Design review of a minibinder for a cbb3-type cytochrome c subunit

The surface under the binder combined a helical stretch rich in small side chains with loops carrying prolines, a tyrosine and a tryptophan. It belonged to the cytochrome c subunit of a cbb3-type cytochrome oxidase from Gemmatimonadaceae, possibly a single domain of that protein. All structures here were modeled, and every effect on binding is a prediction drawn from them.

Target sequence: MNARVALVALGTALAATSASAQAPSDGKKIFGATCAACHQATGEGVPEKYPPLAGSEWVTGDEGRLVRVILHGLQGDVEVEGETFNGAMPAWGPTLSDPDIAAVATYIRASFGNKAAPVSTATVTQIRAATKSRATPWTAQELAQVLQVKK

Starting binder, 66 residues: SGADRERMRGLSEEEFRAEMVARLEAMFEVLKDFSPEERERIKAVMGEHMKQMGMDEDFKIALSRQ

Structure prediction before any mutation:
Amino acid sequence: MNARVALVALGTALAATSASAQAPSDGKKIFGATCAACHQATGEGVPEKYPPLAGSEWVTGDEGRLVRVILHGLQGDVEVEGETFNGAMPAWGPTLSDPDIAAVATYIRASFGNKAAPVSTATVTQIRAATKSRATPWTAQELAQVLQVKK
Amino acid sequence: SGADRERMRGLSEEEFRAEMVARLEAMFEVLKDFSPEERERIKAVMGEHMKQMGMDEDFKIALSRQ
């Protein structure tokens, strides 16, 4: 019953192969419907208001951190490429399905000059379950602590 | 790099709010491909965010131009 989409596992049969080679049009469409108003269609963001996605460690770094941000949002001081932002990003977890979140995360990781591995639906499902009790947006400090524990 | 980012840095507050209305209108166009239920959920999230940003009226303007 747990059919893995191993069929699309091209190349080295790692996560970098299947989803990144097939960045779906749904990811771009979801981006346009949810992210682009703030982060811009170019992923360049808005100075002092919305951080860039192009070149961002928050995008190309740990995929689990990115998924957590999309699921529950982000608040407090956040540094992106030397610039500090202090705004709130809304949570999309209650609104977008796990496949949609995987698709949009994969899209931004493979767009705007970014070249990072795709995000699977299974990863989103795992993290949603692990964080189901969270009621507030993440802070950068909380996420840094999560990354340290992961090893 | 980031010519668009530099342009946005030069906008007055009035110009920035007009830009955001245009971005919301573009978002609403994409939403036409979504189910009615999905559209309303997505609009609700964005509307609350715009309200927190002090742009509730700008969100209403974009809605009125649908």

The binder's first helix lay along the target loop around E44 and P47, its second crossed target K29, A33 and A37, and its third met target P90 and W92. Each mutant was built on the current lead and compared with it, beginning with the starting design. Edits always refer to the binder.

The first mutant was R5N/I42N/V45L. R5 had hydrogen-bonded to target E44, rested on P47 and formed a salt bridge with E83, while I42 and V45 shared target W92. Assuming the binder acquired these edits, the complex was predicted to be far less stable. No reliable pose emerged, so the new contacts were unknown. A polar asparagine may have been a poor partner for the tryptophan ring.

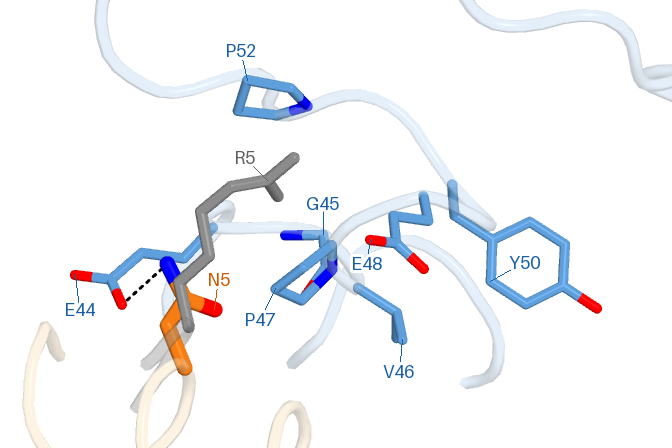
R5N near target E44 and P47, with the old side chain in gray, the new one in orange and target residues in blue. Here and below, any dashes link polar atoms that lie close in one sampled model; a bond that most other predictions lack is treated as absent in the text.

M8F/R23A changed M8, which lay against target V46, and R23, which touched target A37 and hydrogen-bonded to Q40. Adding these edits was expected to make little difference to binding. F8 reached target P47 as well as V46, and A23 kept only A37. The arginine's hydrogen bond looked dispensable, although the larger ring could have compensated.

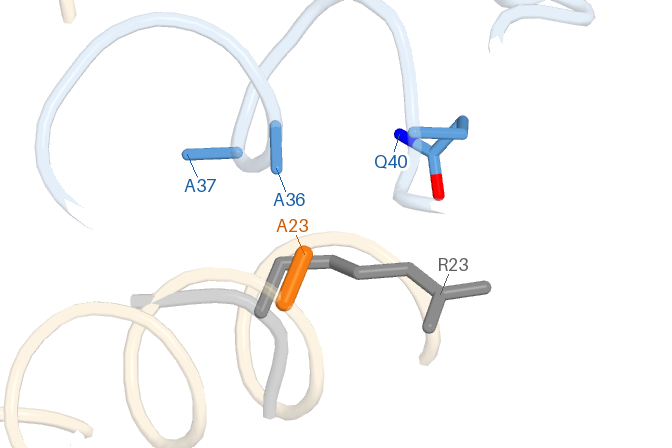
R23A beside target A36, A37 and Q40.

In M8L/R41M/H49L, M8 had touched target V46, R41 had grazed T95, and H49 had hydrogen-bonded to Y50 while resting on P90. This variant seemed, in the model, to bind less strongly than the current lead. L8 shifted to target P47, M41 settled on T95, and L49 met C38 and P90. Leucine cannot make the histidine's hydrogen bond, a plausible source of the loss.

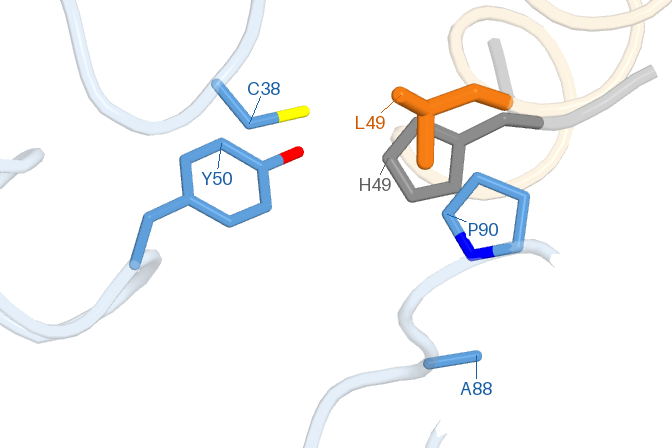
H49L among target C38, Y50 and P90.

F16D/M20V/R23L altered the second helix, where F16 leaned on target K49, M20 brushed A37 and Y50, and R23 engaged A37 and Q40. With these edits, the binder was predicted to hold the target much less firmly. L23 retained target A37, but D16 and V20 found no lasting partner. Trading a large nonpolar ring for a short acid may have cost packing, with no salt bridge to the lysine in return.

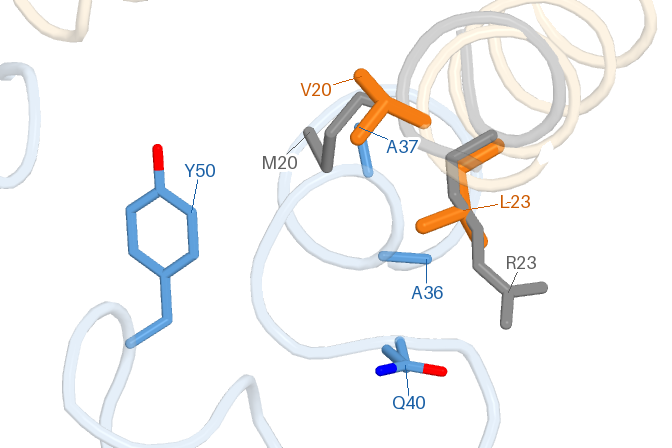
R23L and M20V near target A37, Q40 and Y50.

G2N/R9W/M46I replaced G2, at the fringe of target E44, along with R9 on target P47 and M46 on W92. With the binder so altered, the modeled complex was far less stable. N2 made no persistent contact, W9 moved to target E48, and I46 stayed on W92. Leaving the proline may have hurt, as may a branched side chain replacing flexible methionine.

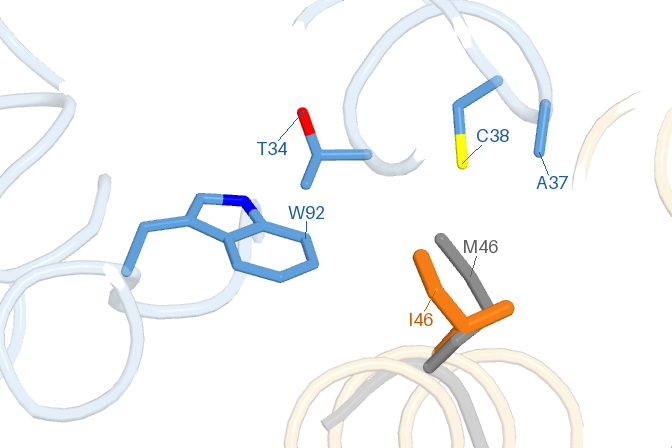
M46I near target T34, C38 and W92.

E38D/V45I shortened an acid that sat near target D100 and enlarged a valine lying on target P90 and W92. Adding the pair was predicted to leave binding about the same. D38 drew away from the like charge and only skimmed target T95, while I45 kept the valine's partners. The site apparently had room for an extra methyl group, and easing the repulsion brought no evident gain.

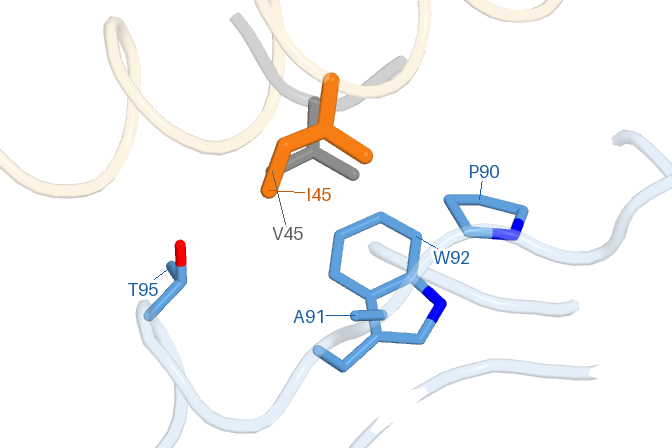
V45I against target P90 and W92.

Next came D4N/R41E/I42T. D4 had made a backbone hydrogen bond to target E44 despite their like charges, R41 had skirted target T95, and I42 had spanned T34 and W92. The variant appeared in the model to bind far less strongly than the current lead. N4 hydrogen-bonded to target E44, E41 stayed peripheral, and T42 kept W92 but lost T34. As with asparagine, a polar residue at binder position 42 was a likely liability, though the charge reversal beside it may have contributed.

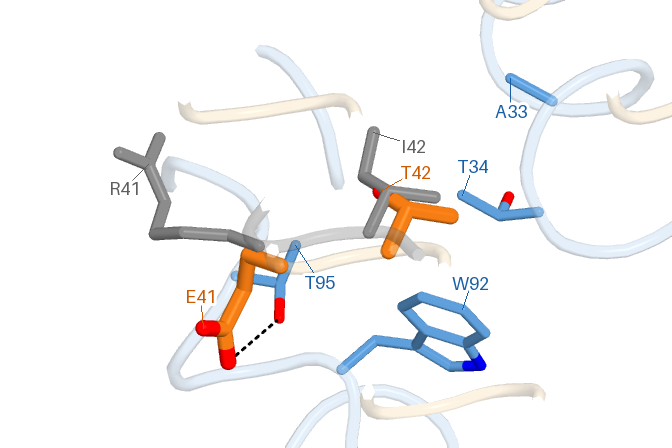
I42T and R41E near target T34, W92 and T95.

R9Q/F16L/F34H changed R9 on target P47, F16 on K49, and F34, which covered target K29, I30 and A33. With these edits, the binder was expected to hold the target about as firmly. Q9 stayed on the proline, L16 lost steady contact, and H34 kept only target K29. Those contacts thus seemed expendable, suggesting that the earlier F16D mutant had suffered more from its charge or its other edits than from losing the ring.

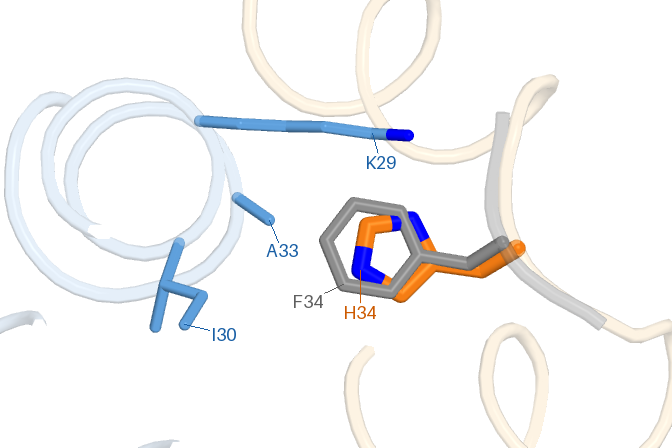
F34H beside target K29, I30 and A33.

A3K/F34I/M53I changed F34 again, together with A3 and M53, which only brushed target E44 and Y50 respectively. Assuming these edits, the complex was predicted to be less stable. K3 and I53 remained marginal, I34 touched only target K29, and binder D33 lost its salt bridge to that lysine. Histidine had shed the same packing without penalty, so the broken bridge or the absence of a flat ring was a likelier cause.

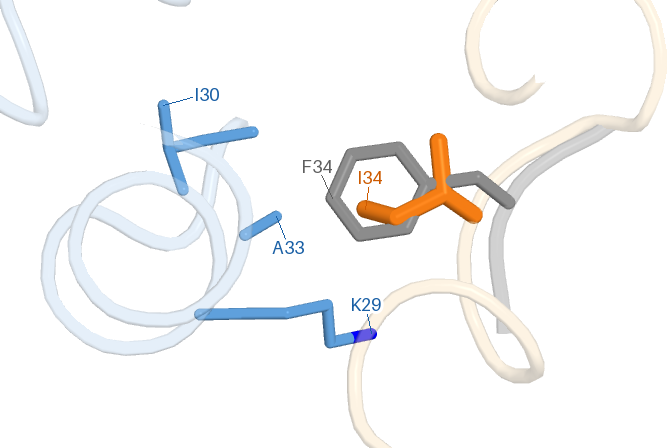
F34I beside target K29, I30 and A33.

D4N/L31K changed the aspartate beside target E44 and a leucine resting on target A33. Adding these edits was expected to weaken binding. N4 only skimmed its target neighbors, K31 had no stable partner, and binder F34 came off target K29. An alanine offers a charged side chain nothing to pair with, which probably counted against the lysine.

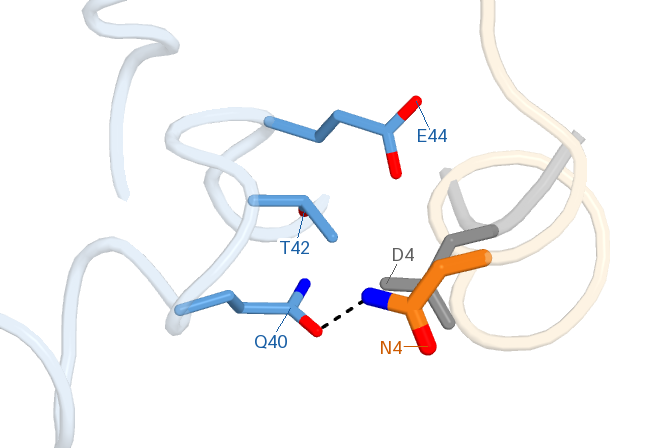
D4N near target Q40, T42 and E44.

In M8L/L31Y/D33E, the original residues had touched target V46, A33 and K29 respectively, the last through a salt bridge. The variant seemed to bind less strongly than the current lead, as modeled. L8 moved to target P47 and Y31 hydrogen-bonded to the backbone of A33, but E33 lost the bridge and binder H49 lost its bond to target Y50. The bulky tyrosine may have displaced the binder slightly.

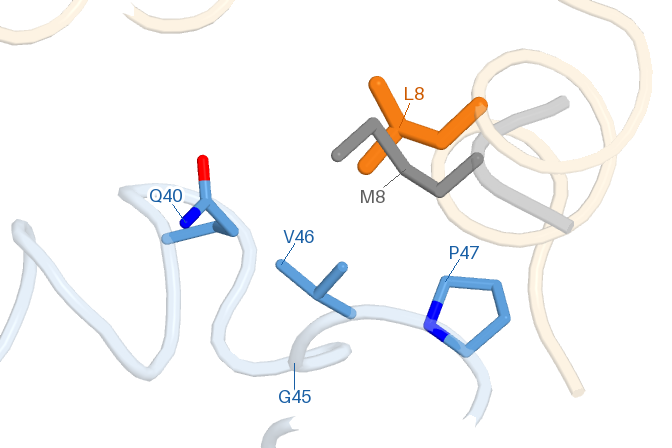
M8L near target V46 and P47.

M8Q/R23Q/I42V replaced M8 on target V46, R23 on A37 and Q40, and I42 on T34 and W92. With these edits, the binder was predicted to hold the target just as firmly. Q8 scarcely reached target P47, Q23 kept A37, and V42 preserved the isoleucine's contacts. Valine resembles threonine in shape, so the contrast supported a need for nonpolar character at binder position 42.

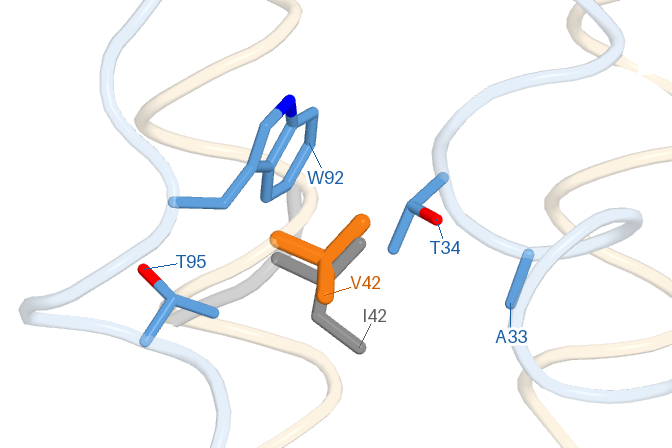
I42V against target T34 and W92.

R9M/M46L/H49F changed R9 on target P47, M46 on W92, and the histidine bonded to target Y50. Once the binder carried these edits, the computed complex was far less stable. M9 and L46 kept their partners, and F49 spread across target C38, Y50, A88 and P90 without a hydrogen bond. The broader contact evidently did not offset the lost bond, a poorer fit at binder position 46, or both.

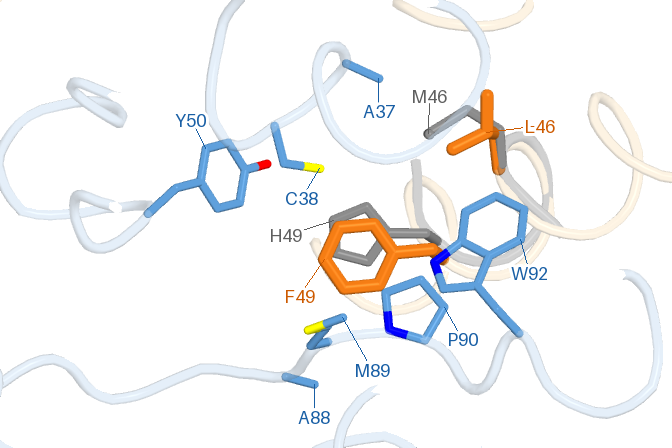
H49F and M46L near target C38, Y50, P90 and W92.

L31W/H49I replaced the leucine on target A33 and the histidine at target Y50 and P90. Adding these edits was predicted to make binding weaker. W31 hydrogen-bonded to the backbone of target A33, and I49 met C38 and P90, but binder V30 left target G32 and binder I42 left W92. A large ring may again have shifted the binder, and the bond to target Y50 was again absent.

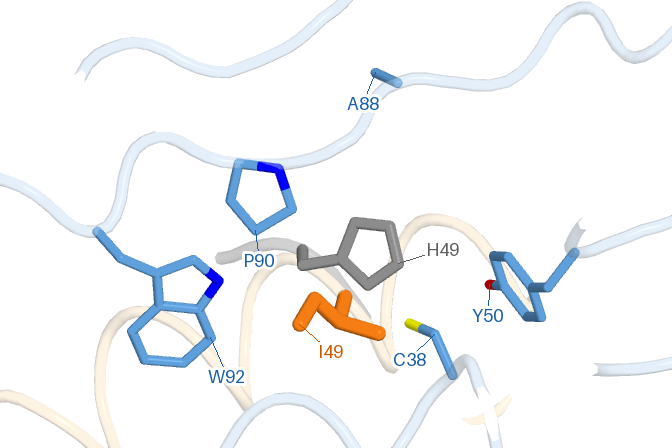
H49I among target C38, Y50 and P90.

D4N/R23L changed the acid near target E44 and the arginine on target A37 and Q40. This variant appeared, by prediction, to bind more strongly, and it became the current lead. N4 kept the backbone bond to target E44 and gained a hydrogen bond to Q40, while L23 rested on A37. The amide probably relieved repulsion while taking over the arginine's polar partner, leaving leucine to suit the alanine. Each edit had appeared in poorer mutants, so either their companions had masked a benefit or the two worked together.

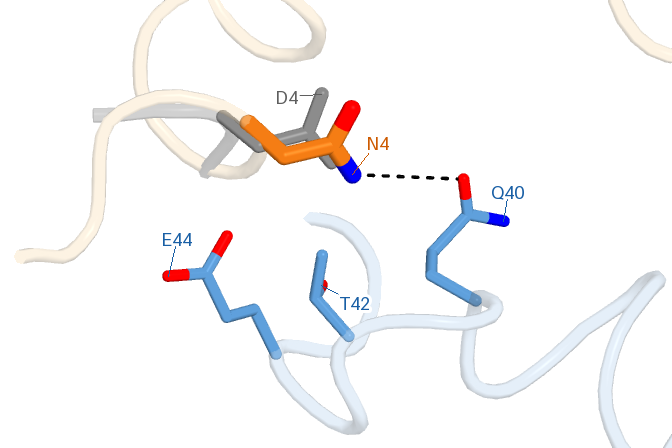
D4N beside target Q40, T42 and E44.

R41T/I42L, built on this new lead, changed R41 at the edge of target T95 and I42 on T34 and W92. With these edits, the binder was expected to hold the target less firmly. T41 settled against target T95, but L42 kept only W92. Being nonpolar was apparently not enough, as leucine lacks the branch near the backbone that may have helped isoleucine and valine reach target T34.

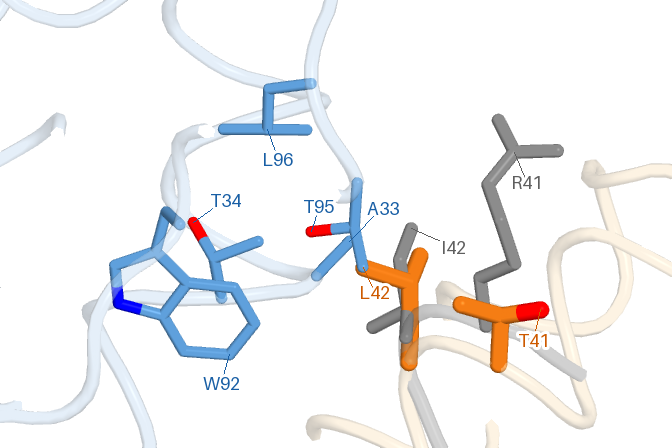
I42L and R41T near target T34, W92 and T95.

In S1R/R5I/L31M, S1 had grazed target E44, R5 had engaged E44, P47 and E83, and L31 had sat on A33. Assuming these edits, the predicted complex was far less stable. R1 stayed marginal and M31 hardly reached the alanine. I5 lay against target E44 and P47 without hydrogen bonds, and binder N4 lost its own bonds too. The branched isoleucine may have kept the first helix from seating against the loop.

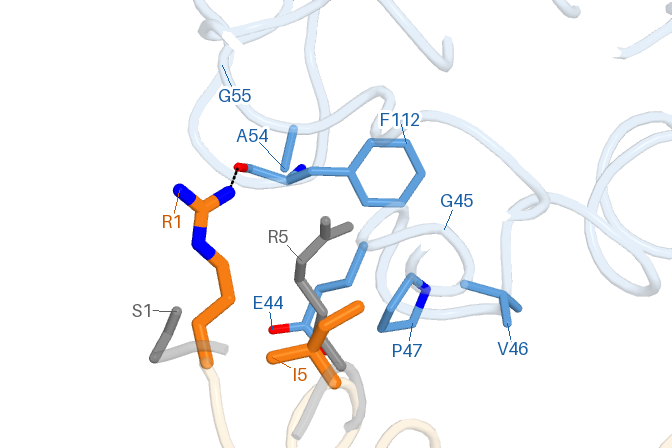
R5I and S1R near target E44, V46 and P47.

R5A/F16Y/R41K changed R5 with its bridge to target E83, F16 on target K49, and R41 near T95. Adding these edits was predicted to tighten binding, and the mutant became the current lead. A5 gave up the bridge but kept the backbone bond to target E44 and the contact with P47. Y16 stayed on target K49, and K41 brushed P94 and T95. Helix-favoring alanine may have seated well against the loop, but the contacts did not explain the gain.

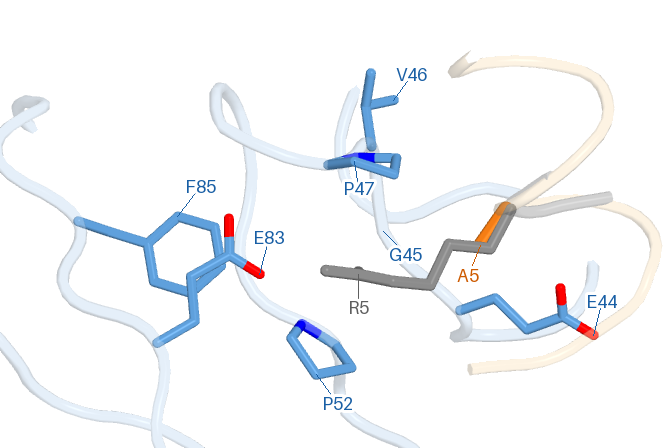
R5A near target E44, P47 and E83.

G2P/A5R/Y16F changed G2 near target E44, A5 on E44 and P47, and Y16 on K49, reversing two recent edits. The variant seemed in the model to bind less strongly than the current lead. P2 made no lasting contact, F16 touched target V46 and K49, and R5 regained E83, but the binder's backbone at positions 4 and 5 no longer bonded to target E44. That backbone fit may have mattered more than the bridge, although the proline could have caused its loss.

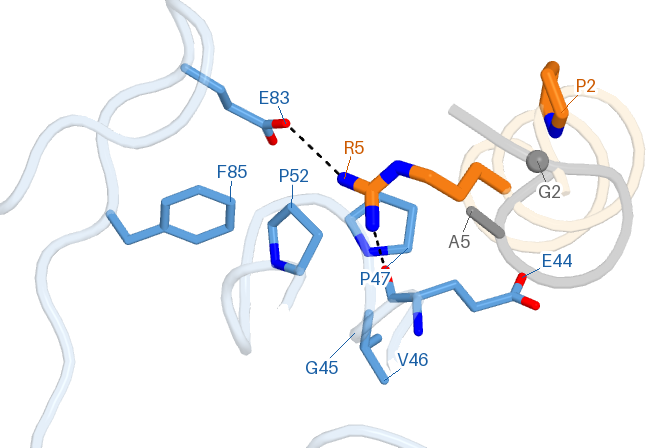
A5R and G2P near target E44, P47 and E83.

The best design overall carried D4N/R5A/F16Y/R23L/R41K. It was predicted to bind far better than the start, with a confidently modeled interface.

Final binder: SGANAERMRGLSEEEYRAEMVALLEAMFEVLKDFSPEEREKIKAVMGEHMKQMGMDEDFKIALSRQ

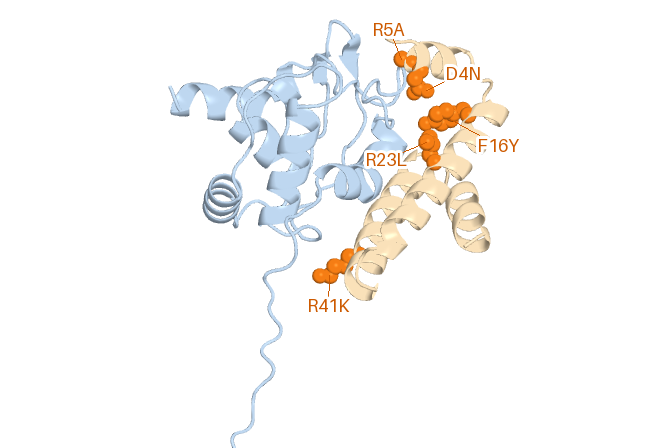
The final complex, with the target in pale blue, the binder in pale orange and side chains that differ from the start as orange spheres.

Because every mutant combined edits, preferences at single positions remained inferences. Against the target loop from Q40 to P47, the predictions favored a neutral amide at binder position 4 and alanine at 5, with backbone bonds to target E44 intact. Asparagine and isoleucine at 5 appeared only in much poorer mutants. Along the target helix, they favored leucine at binder positions 23 and 31 against target A37 and A33, with aspartate at 33 bridging to target K29 and a flat ring at 34. Charged, aromatic and methionine replacements at 31 all accompanied weaker predicted binding. Tyrosine suited binder position 16 beside target K49, where an acid was best avoided.

Around target W92 and P90, the predictions favored isoleucine or valine at binder positions 42 and 45, a basic residue at 41, and methionine at 46, which lay against target C38 in the final model. They also favored histidine at binder position 49, hydrogen-bonded to target Y50. The main things to avoid were polar residues or leucine at 42, branched replacements at 46, and purely hydrophobic side chains at 49.